# Antibody substitutions against the heme-degrading monooxygenase HmoB

Target, bacterial HmoB: MFVTMNRIPVAPEYVQRFEETFRQRARLVDRRPGFVRNLVLRPANPAEEPYVVMTFWESEAHFQDWVNSPGFKEGHAKSSTLPREAFRGPNRLETFEAITDSAQTEH

Starting antibody Fv, numbered sequentially along each chain: VH: QVQLVQSGAEVKKPGASVKVSCKASGYTFTSYFMHWVRQAPGQGLEWMGRINPKSGEAKYAPRLQDRVTMTRDTSTSTVYMELSSLRSEDTAVYYCARLSFYFSNYWGQGTTVTVSS VL: DVVMTQSPLSLPVTLGQPASISCKSSQSLEYFEGVYSLNWFQQRPGQSPRRLIYWATRRDSGVPDRFSGSGSGTDFTLKISRVEAEDVGVYYCMQSLVLPLTFGQGTRLEIK

Structure prediction before any mutation:
């Protein structure tokens, strides 16, 4: 299981517009090969803590294939509707390989 | 610890084919693309393509697409790169590499392929 | 194909002095706002390449903190704050956003 976490520091006055944008965007990735799940996590204190977009992939190769897909860059560039002021700083992308997965069953 | 161990040096004539192997160990073989990168003497690096070891699906650099084939054997955790219709300009060191976006990259030791008449 | 252009191609440096290498892409490498799919590799003489920097600014495991990456859009820089003898080699940028993956021409760093 490969997991990405994109930490997005959203300005408080843009929280509603950010959440609406990402409810629409989350549906675009759910049909990709190797996609497992996507979560957009609201922080307890949006003024001080970032939103986290969490995406689960069967493997890092599936994530890399998504990033390199022909429509990925064009789709992201064209779908950005939030101004620079919507963000308190740059995004931070983190990636993980799961060492345990309680949902896995061995047969 | 991750290791990528490649097959030994090869000397070929123009028009022949070469098949280089890369045996992976120390990680989940099917979870990462294996890439092939070559370097002609005194020259830079050229990406040749990559293979998904789980599915066996490969994508190639357009300039090599009709001459290169990548395969794998999941039972031995080994990737193969075959280059056909060899020319003198194919003389290079050929590397397999696990080129991850986040996790450490690992490179094989390289395989020298010399194409001469 | 995304063209990656490095400068300088040859970089003689005095031990202990800073070094800076430029890499320019023919199109934006933005994956998400503020996050760029740009990598830096080091190849020491007689060795396989080694990644130094990924996502334009992040040091790989075991890479000394004298190496740093910066840049955005199409313009990226690798800096070495104080060059050491072990830093001799060729440095390559590589974009990993669009297939085919493409490298810069390389920058040869030498101690003068």
């Amino acid at each position: 299981m490969f997991v990405t976490m994109n930490r997005i520091p959203v300005a408080p006055e843009y929280v509603q517009r950010f959440e609406e944008t990402f409810r629409q965007r989350a549906r675009l990735v759910d049909r990709r090969p190797g996609f497992v799940r996507n979560l957009v996590l609201r922080p307890a204190n949006p003024a001080e803590e970032p939103y986290v977009v969490m995406t689960f992939w069967e493997s890092e190769a599936h994530f890399q294939d998504w990033v390199n897909s022909p429509g990925f860059k064009e789709g992201h560039a064209k779908s950005s509707t939030l101004p620079r002021e919507a963000f308190r700083g740059p995004n931070r992308l983190e990636t993980f390989e799961a060492i345990t997965d309680s949902a896995q069953t061995e047969h | 610890q991750v290791q990528l161990v490649q097959s030994g040096a090869e000397v070929k004539k123009p028009g022949a084919s070469v098949k280089v192997s890369c045996k992976a160990s120390g990680y989940t073989f099917t979870s990462y693309f294996m890439h092939w990168v070559r370097q002609a003497p005194g020259q830079g690096l050229e990406w040749m393509g990559r293979i998904n070891p789980k599915s066996g699906e490969a994508k190639y650099a357009p300039r090599l697409q009709d001459r290169v084939t990548m395969t794998r054997d999941t039972s031995t955790s080994t990737v193969y790169m075959e280059l056909s219709s060899l020319r003198s300009e194919d003389t290079a060191v050929y590397y397999c590499a696990r080129l991850s976006f986040y996790f450490s990259n690992y490179w094989g030791q390289g395989t020298t392929v010399t194409v001469s008449s | 194909d995304v063209v990656m252009t490095q400068s300088p191609l040859s970089l003689p440096v005095t031990l202990g002095q800073p070094a800076s290498i430029s890499c320019k892409s023919s199109q934006s490498l933005e994956y998400f706002e503020g996050v760029y799919s740009l990598n830096w590799f080091q190849q020491r003489p007689g060795q396989s390449p080694r990644r130094l920097i990924y996502w334009a600014t992040r040091r790989d495991s075991g890479v000394p903190d004298r190496f740093s990456g910066s840049g955005s859009g199409t313009d990226f820089t690798l800096k070495i704050s104080r060059v050491e003898a072990e830093d001799v080699g060729v440095y390559y940028c590589m974009q990993s956003l669009v297939l085919p993956l493409t490298f810069g021409q390389g920058t040869r760093l030498e101690i003068k």

All structures here are computed, and every effect on binding is a prediction drawn from them, not a measurement.

## CDR-L3 and CDR-H3 beside the target helix

What does light L99S do in CDR-L3? It is predicted to bind worse and is dropped. The leucine rests against target N68, while the serine variant cannot be placed reliably on the target. Losing nonpolar cover over N68 is a possible cause.

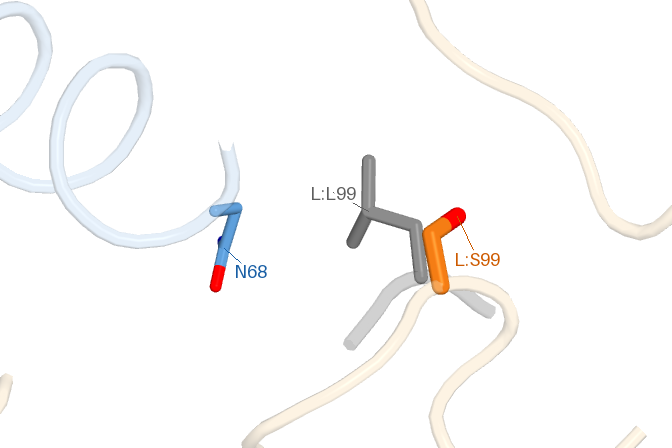
Light L99S near target N68, with the old side chain in gray, the new one in orange and the target in blue. Throughout, dashed lines are the polar contacts of just the one model drawn; the description keeps to bonds found in a majority of the models.

How does heavy F101K, in CDR-H3, compare with the start? It underperforms in silico. The phenylalanine lies against target F63, Q64 and V67, and its backbone hydrogen-bonds to E60. Lysine yields no dependable model, but its charge probably suits this largely nonpolar patch poorly.

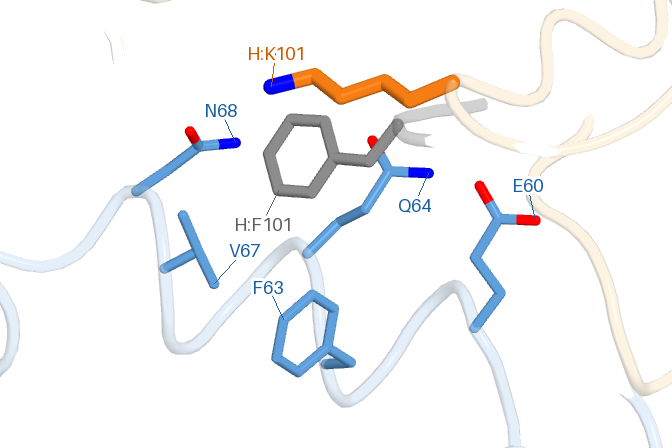
Heavy F101K with target E60, F63, Q64, V67 and N68.

Back in CDR-L3, what about light L99K? The predicted effect is negative, so the start remains the best design so far. Where lysine would sit is uncertain. Since both a short polar residue and a long charged one trail leucine, its nonpolar contact with target N68 may matter.

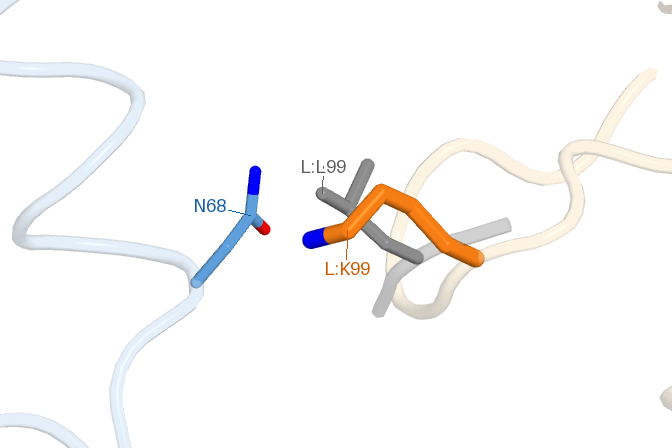
Light L99K beside target N68.

## Light-chain loops and the CDR-H3 aromatics

What happens when light E33R in CDR-L1 joins light L101Y in CDR-L3? The pair is expected to enhance affinity, and both are carried forward. Like the glutamate, light R33 leans on target F87 and hydrogen-bonds with N91, now backbone to backbone. Light L101 has no lasting contact, whereas tyrosine lies against target N68 and hydrogen-bonds to it and to Q64. Light F32 also gains contact with target F72 and N91. Tyrosine's reach and hydroxyl plausibly suit the helix's amide side chains, though neither substitution is tested alone.

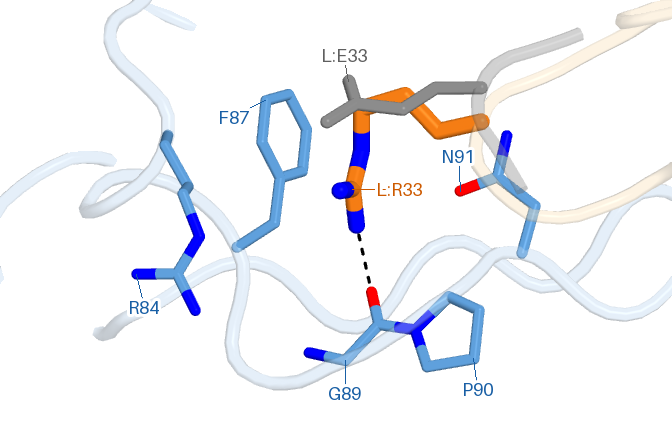
Light E33R with target R84, F87, G89, P90 and N91.

How does the design respond to heavy F101S with light R58D in CDR-L2? It is predicted to bind worse, and neither is kept. Serine retains the backbone bond to target E60 but gives up the ring's packing on F63, Q64 and V67. Aspartate removes a positive charge near target R92, yet it loses arginine's hydrogen bond to the L93 backbone and finds no stable partner. Light F32 also leaves target N91. Either substitution could be responsible.

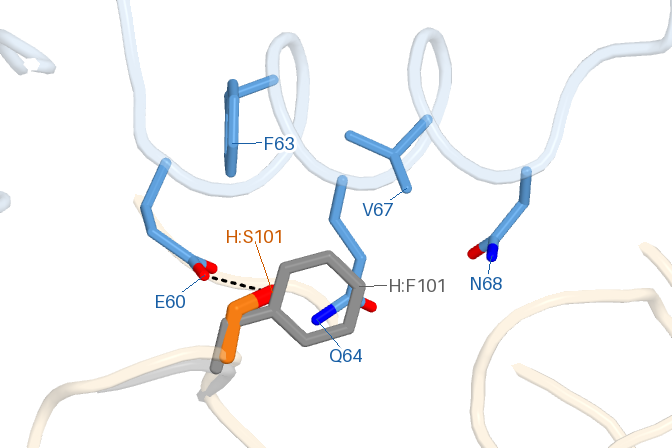
Heavy F101S with target E60, F63, Q64 and V67.

What follows from heavy F103Y in CDR-H3 together with light L97V in CDR-L3? This step is expected to reduce affinity sharply and is discarded. Heavy F103 nestles among target F2, E60, F96 and E97, and the light L97 backbone bonds to target N68. An added hydroxyl might crowd the first site, or a beta-branched valine might distort the second, but there is no trustworthy structure to decide from.

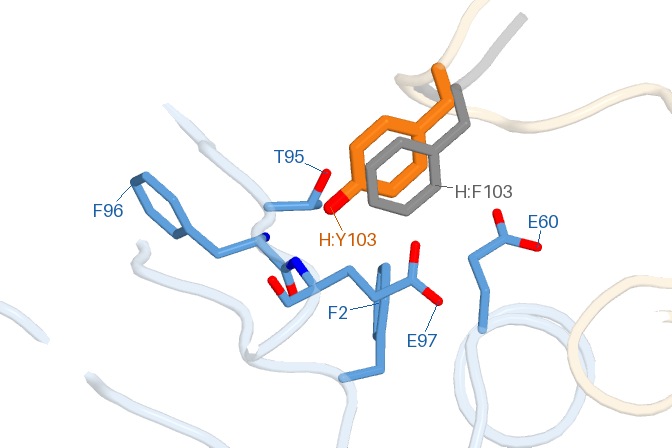
Heavy F103Y among target F2, E60, F96 and E97.

How do heavy F101Y and light L99H fare together? They underperform the best design so far in silico. Both preserve the old contacts, and the tyrosine adds a hydrogen bond to target N68. However, heavy R50 loses its bonds to target Q64 and N68, and heavy S100 its bond to target E60. The disturbed network may cost more than the new bond returns.

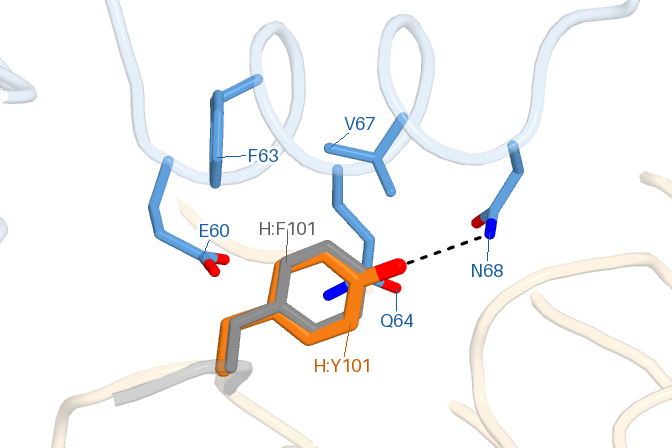
Heavy F101Y with target E60, F63, Q64, V67 and N68.

## CDR-L1 and CDR-H3

What is the effect of light F32S in CDR-L1? It is predicted to be helpful and is kept. The ring touches target N6, F72, H76 and N91, a mostly polar group, while serine hydrogen-bonds to N6 and N91. A small hydroxyl side chain seems to match these amides better, even though light R33 now sits near the positive charge of target R84.

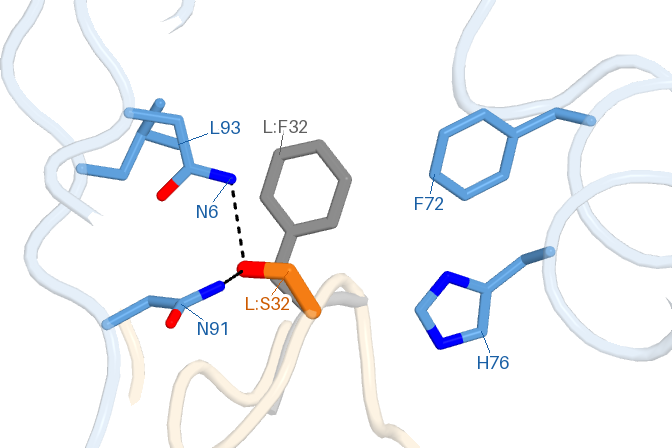
Light F32S with target N6, F72, H76 and N91.

Does heavy F101M change anything? It is predicted to be harmless but no real gain, so phenylalanine stays. Methionine reproduces the backbone bond to target E60 and the packing against F63, Q64 and V67. The patch apparently needs nonpolar bulk, which need not be aromatic.

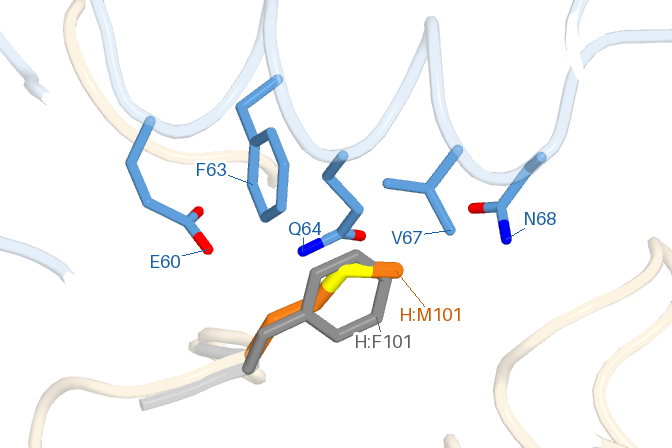
Heavy F101M with target E60, F63, Q64 and V67.

And light S32G? The glycine variant is predicted to bind worse, so serine remains. The hydrogen bonds to target N6 and N91 disappear, leaving only a glancing contact with N91. This suggests that serine offers more than small size, although glycine may also loosen the loop.

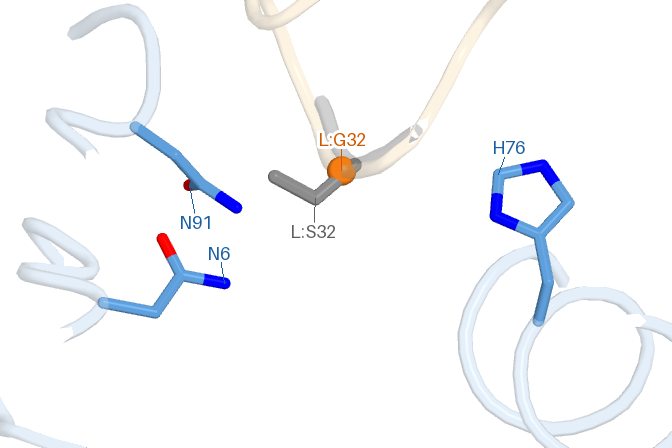
Light S32G near target N6, H76 and N91.

Further along CDR-L1, what does light V35F do? The predicted effect is strongly negative, and valine is retained. Valine fits against target N91 and L93, whereas the phenylalanine variant settles into no convincing arrangement. The space may be too tight for a ring.

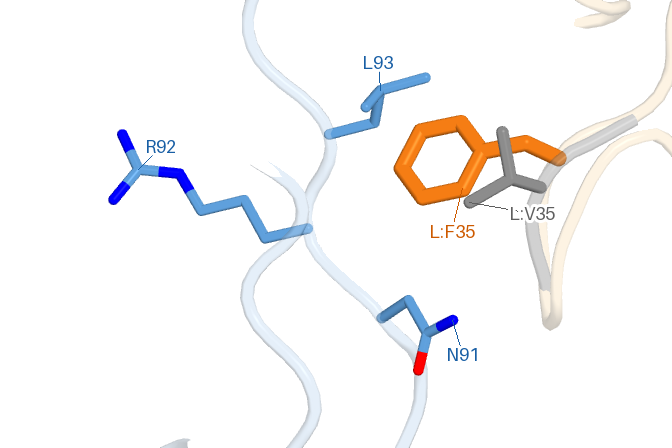
Light V35F beside target N91, R92 and L93.

What if light Y31F and light V35L are combined in that loop? The combination underperforms in silico and is set aside. Light F31 still lies against target F63, V67, F72 and L93 but lacks tyrosine's hydrogen bond with H76. Leucine keeps valine's contacts and adds target R92, and light R33 gains a bond to the target G89 backbone. The missing hydroxyl or extra bulk at light 35 could outweigh those additions.

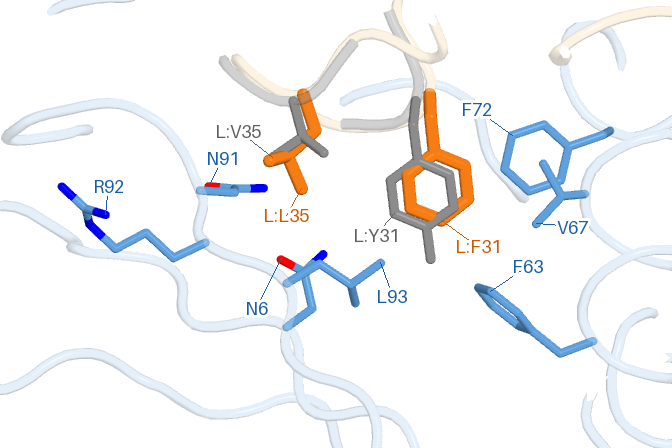
Light Y31F and light V35L with target F63, V67, F72, N91, R92 and L93.

How does heavy L99Y in CDR-H3 do alongside light S32N? The pair is expected to reduce affinity, so neither is adopted. The backbone at heavy 99 bonds to target Q64 with either side chain. Asparagine merely grazes target N6, H76 and N91, without serine's hydrogen bonds, although light R33 gains bonds to target G89 and N91. Asparagine may be the wrong shape here, but the tyrosine could share the blame.

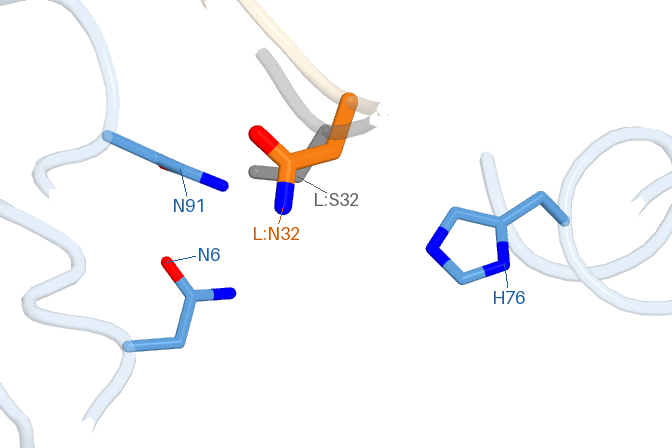
Light S32N near target N6, H76 and N91.

## CDR-H2 and the CDR3 loops

What comes of heavy K59I in CDR-H2 plus light S96K in CDR-L3? This step is predicted to be harmful, and the best design so far stands. Isoleucine forfeits the salt bridge to target D65, while light K96 keeps the backbone bond to target N68. Heavy S31, Y32 and R50 also lose interactions with target A61, E60 and Q64, respectively. Such scattered losses suggest a shift in how the heavy chain sits.

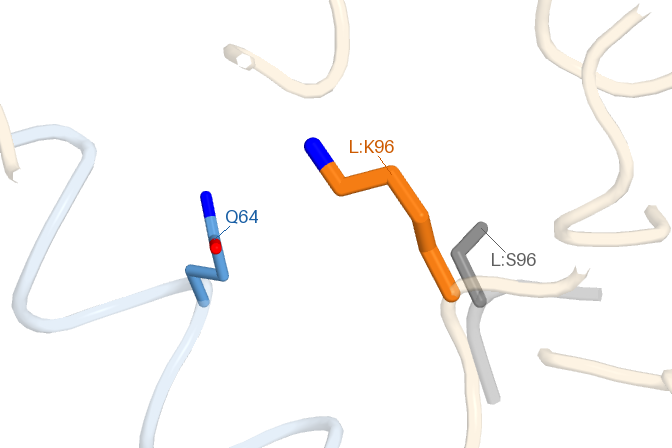
Light S96K near target Q64.

What about heavy N52M in CDR-H2 with heavy Y102S in CDR-H3? This design is predicted to bind far better, and both substitutions are adopted. The asparagine has no consistent contact, but methionine stretches across target A61, H62 and D65. Serine replaces tyrosine's packing on target T95 with a hydrogen bond. Added helix coverage and a hydroxyl partner for threonine may both help, even as the heavy K59 salt bridge to target D65 and the light Y101 bond to target Q64 are lost.

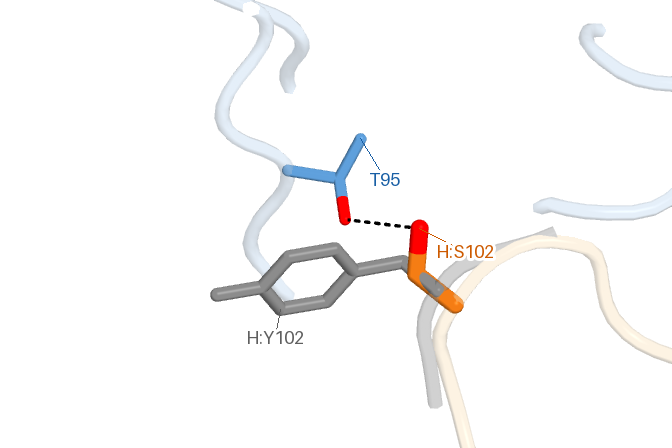
Heavy Y102S beside target T95.

How does heavy M52I compare? It underperforms in silico, so methionine stays. Isoleucine does not hold the contacts with target A61, H62 and D65, and heavy K54 loses its salt bridge to target E58. Methionine's length and flexibility seem to matter beyond its nonpolar character.

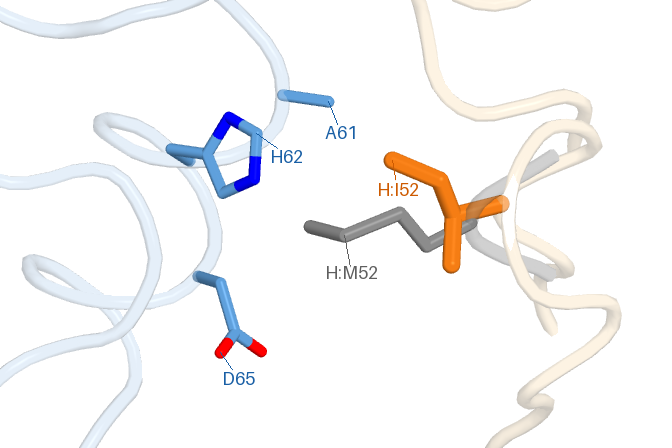
Heavy M52I with target A61, H62 and D65.

## The whole interface

The overall best design carries heavy N52M and Y102S with light F32S, E33R and L101Y, and it is predicted to bind far better than the start.

Its sequence: VH: QVQLVQSGAEVKKPGASVKVSCKASGYTFTSYFMHWVRQAPGQGLEWMGRIMPKSGEAKYAPRLQDRVTMTRDTSTSTVYMELSSLRSEDTAVYYCARLSFSFSNYWGQGTTVTVSS VL: DVVMTQSPLSLPVTLGQPASISCKSSQSLEYSRGVYSLNWFQQRPGQSPRRLIYWATRRDSGVPDRFSGSGSGTDFTLKISRVEAEDVGVYYCMQSLVLPYTFGQGTRLEIK

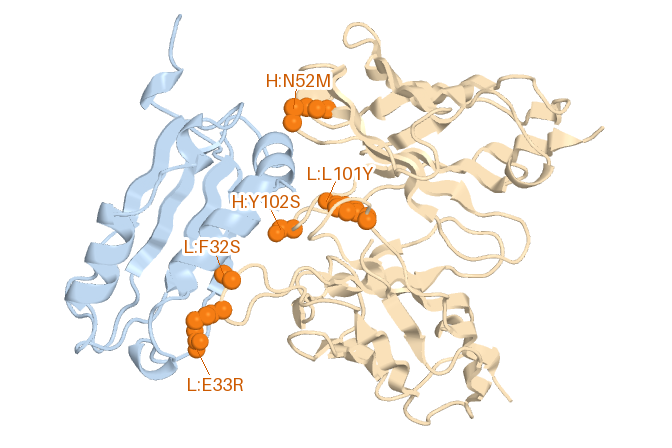
The final complex, with the target in pale blue, the binder in pale orange and the side chains that differ from the start as orange spheres.

Along the target helix from E60 to N68, the predictions favor a long, flexible nonpolar residue at heavy 52 and phenylalanine or methionine at heavy 101. Polar partners surround that packing: heavy H35 and R50 for target Q64, heavy R50 for target D65, and heavy R50 and light Y101 for target N68. Leucine is preferred at light 99.

Across the target's strands and nearby loop, they favor keeping the aromatic heavy F103 and light Y31, a compact valine at light 35, and serine at light 32, which bonds to target N6 in the final model. Heavy S102 and light R33 fit here too, but like light Y101 they are tested only in pairs.

The predictions argue against lysine at heavy 101, serine or lysine at light 99, isoleucine at heavy 52, and glycine or phenylalanine at light 32. The largest predicted penalties come from a ring at light 35 and from heavy F103Y combined with light L97V.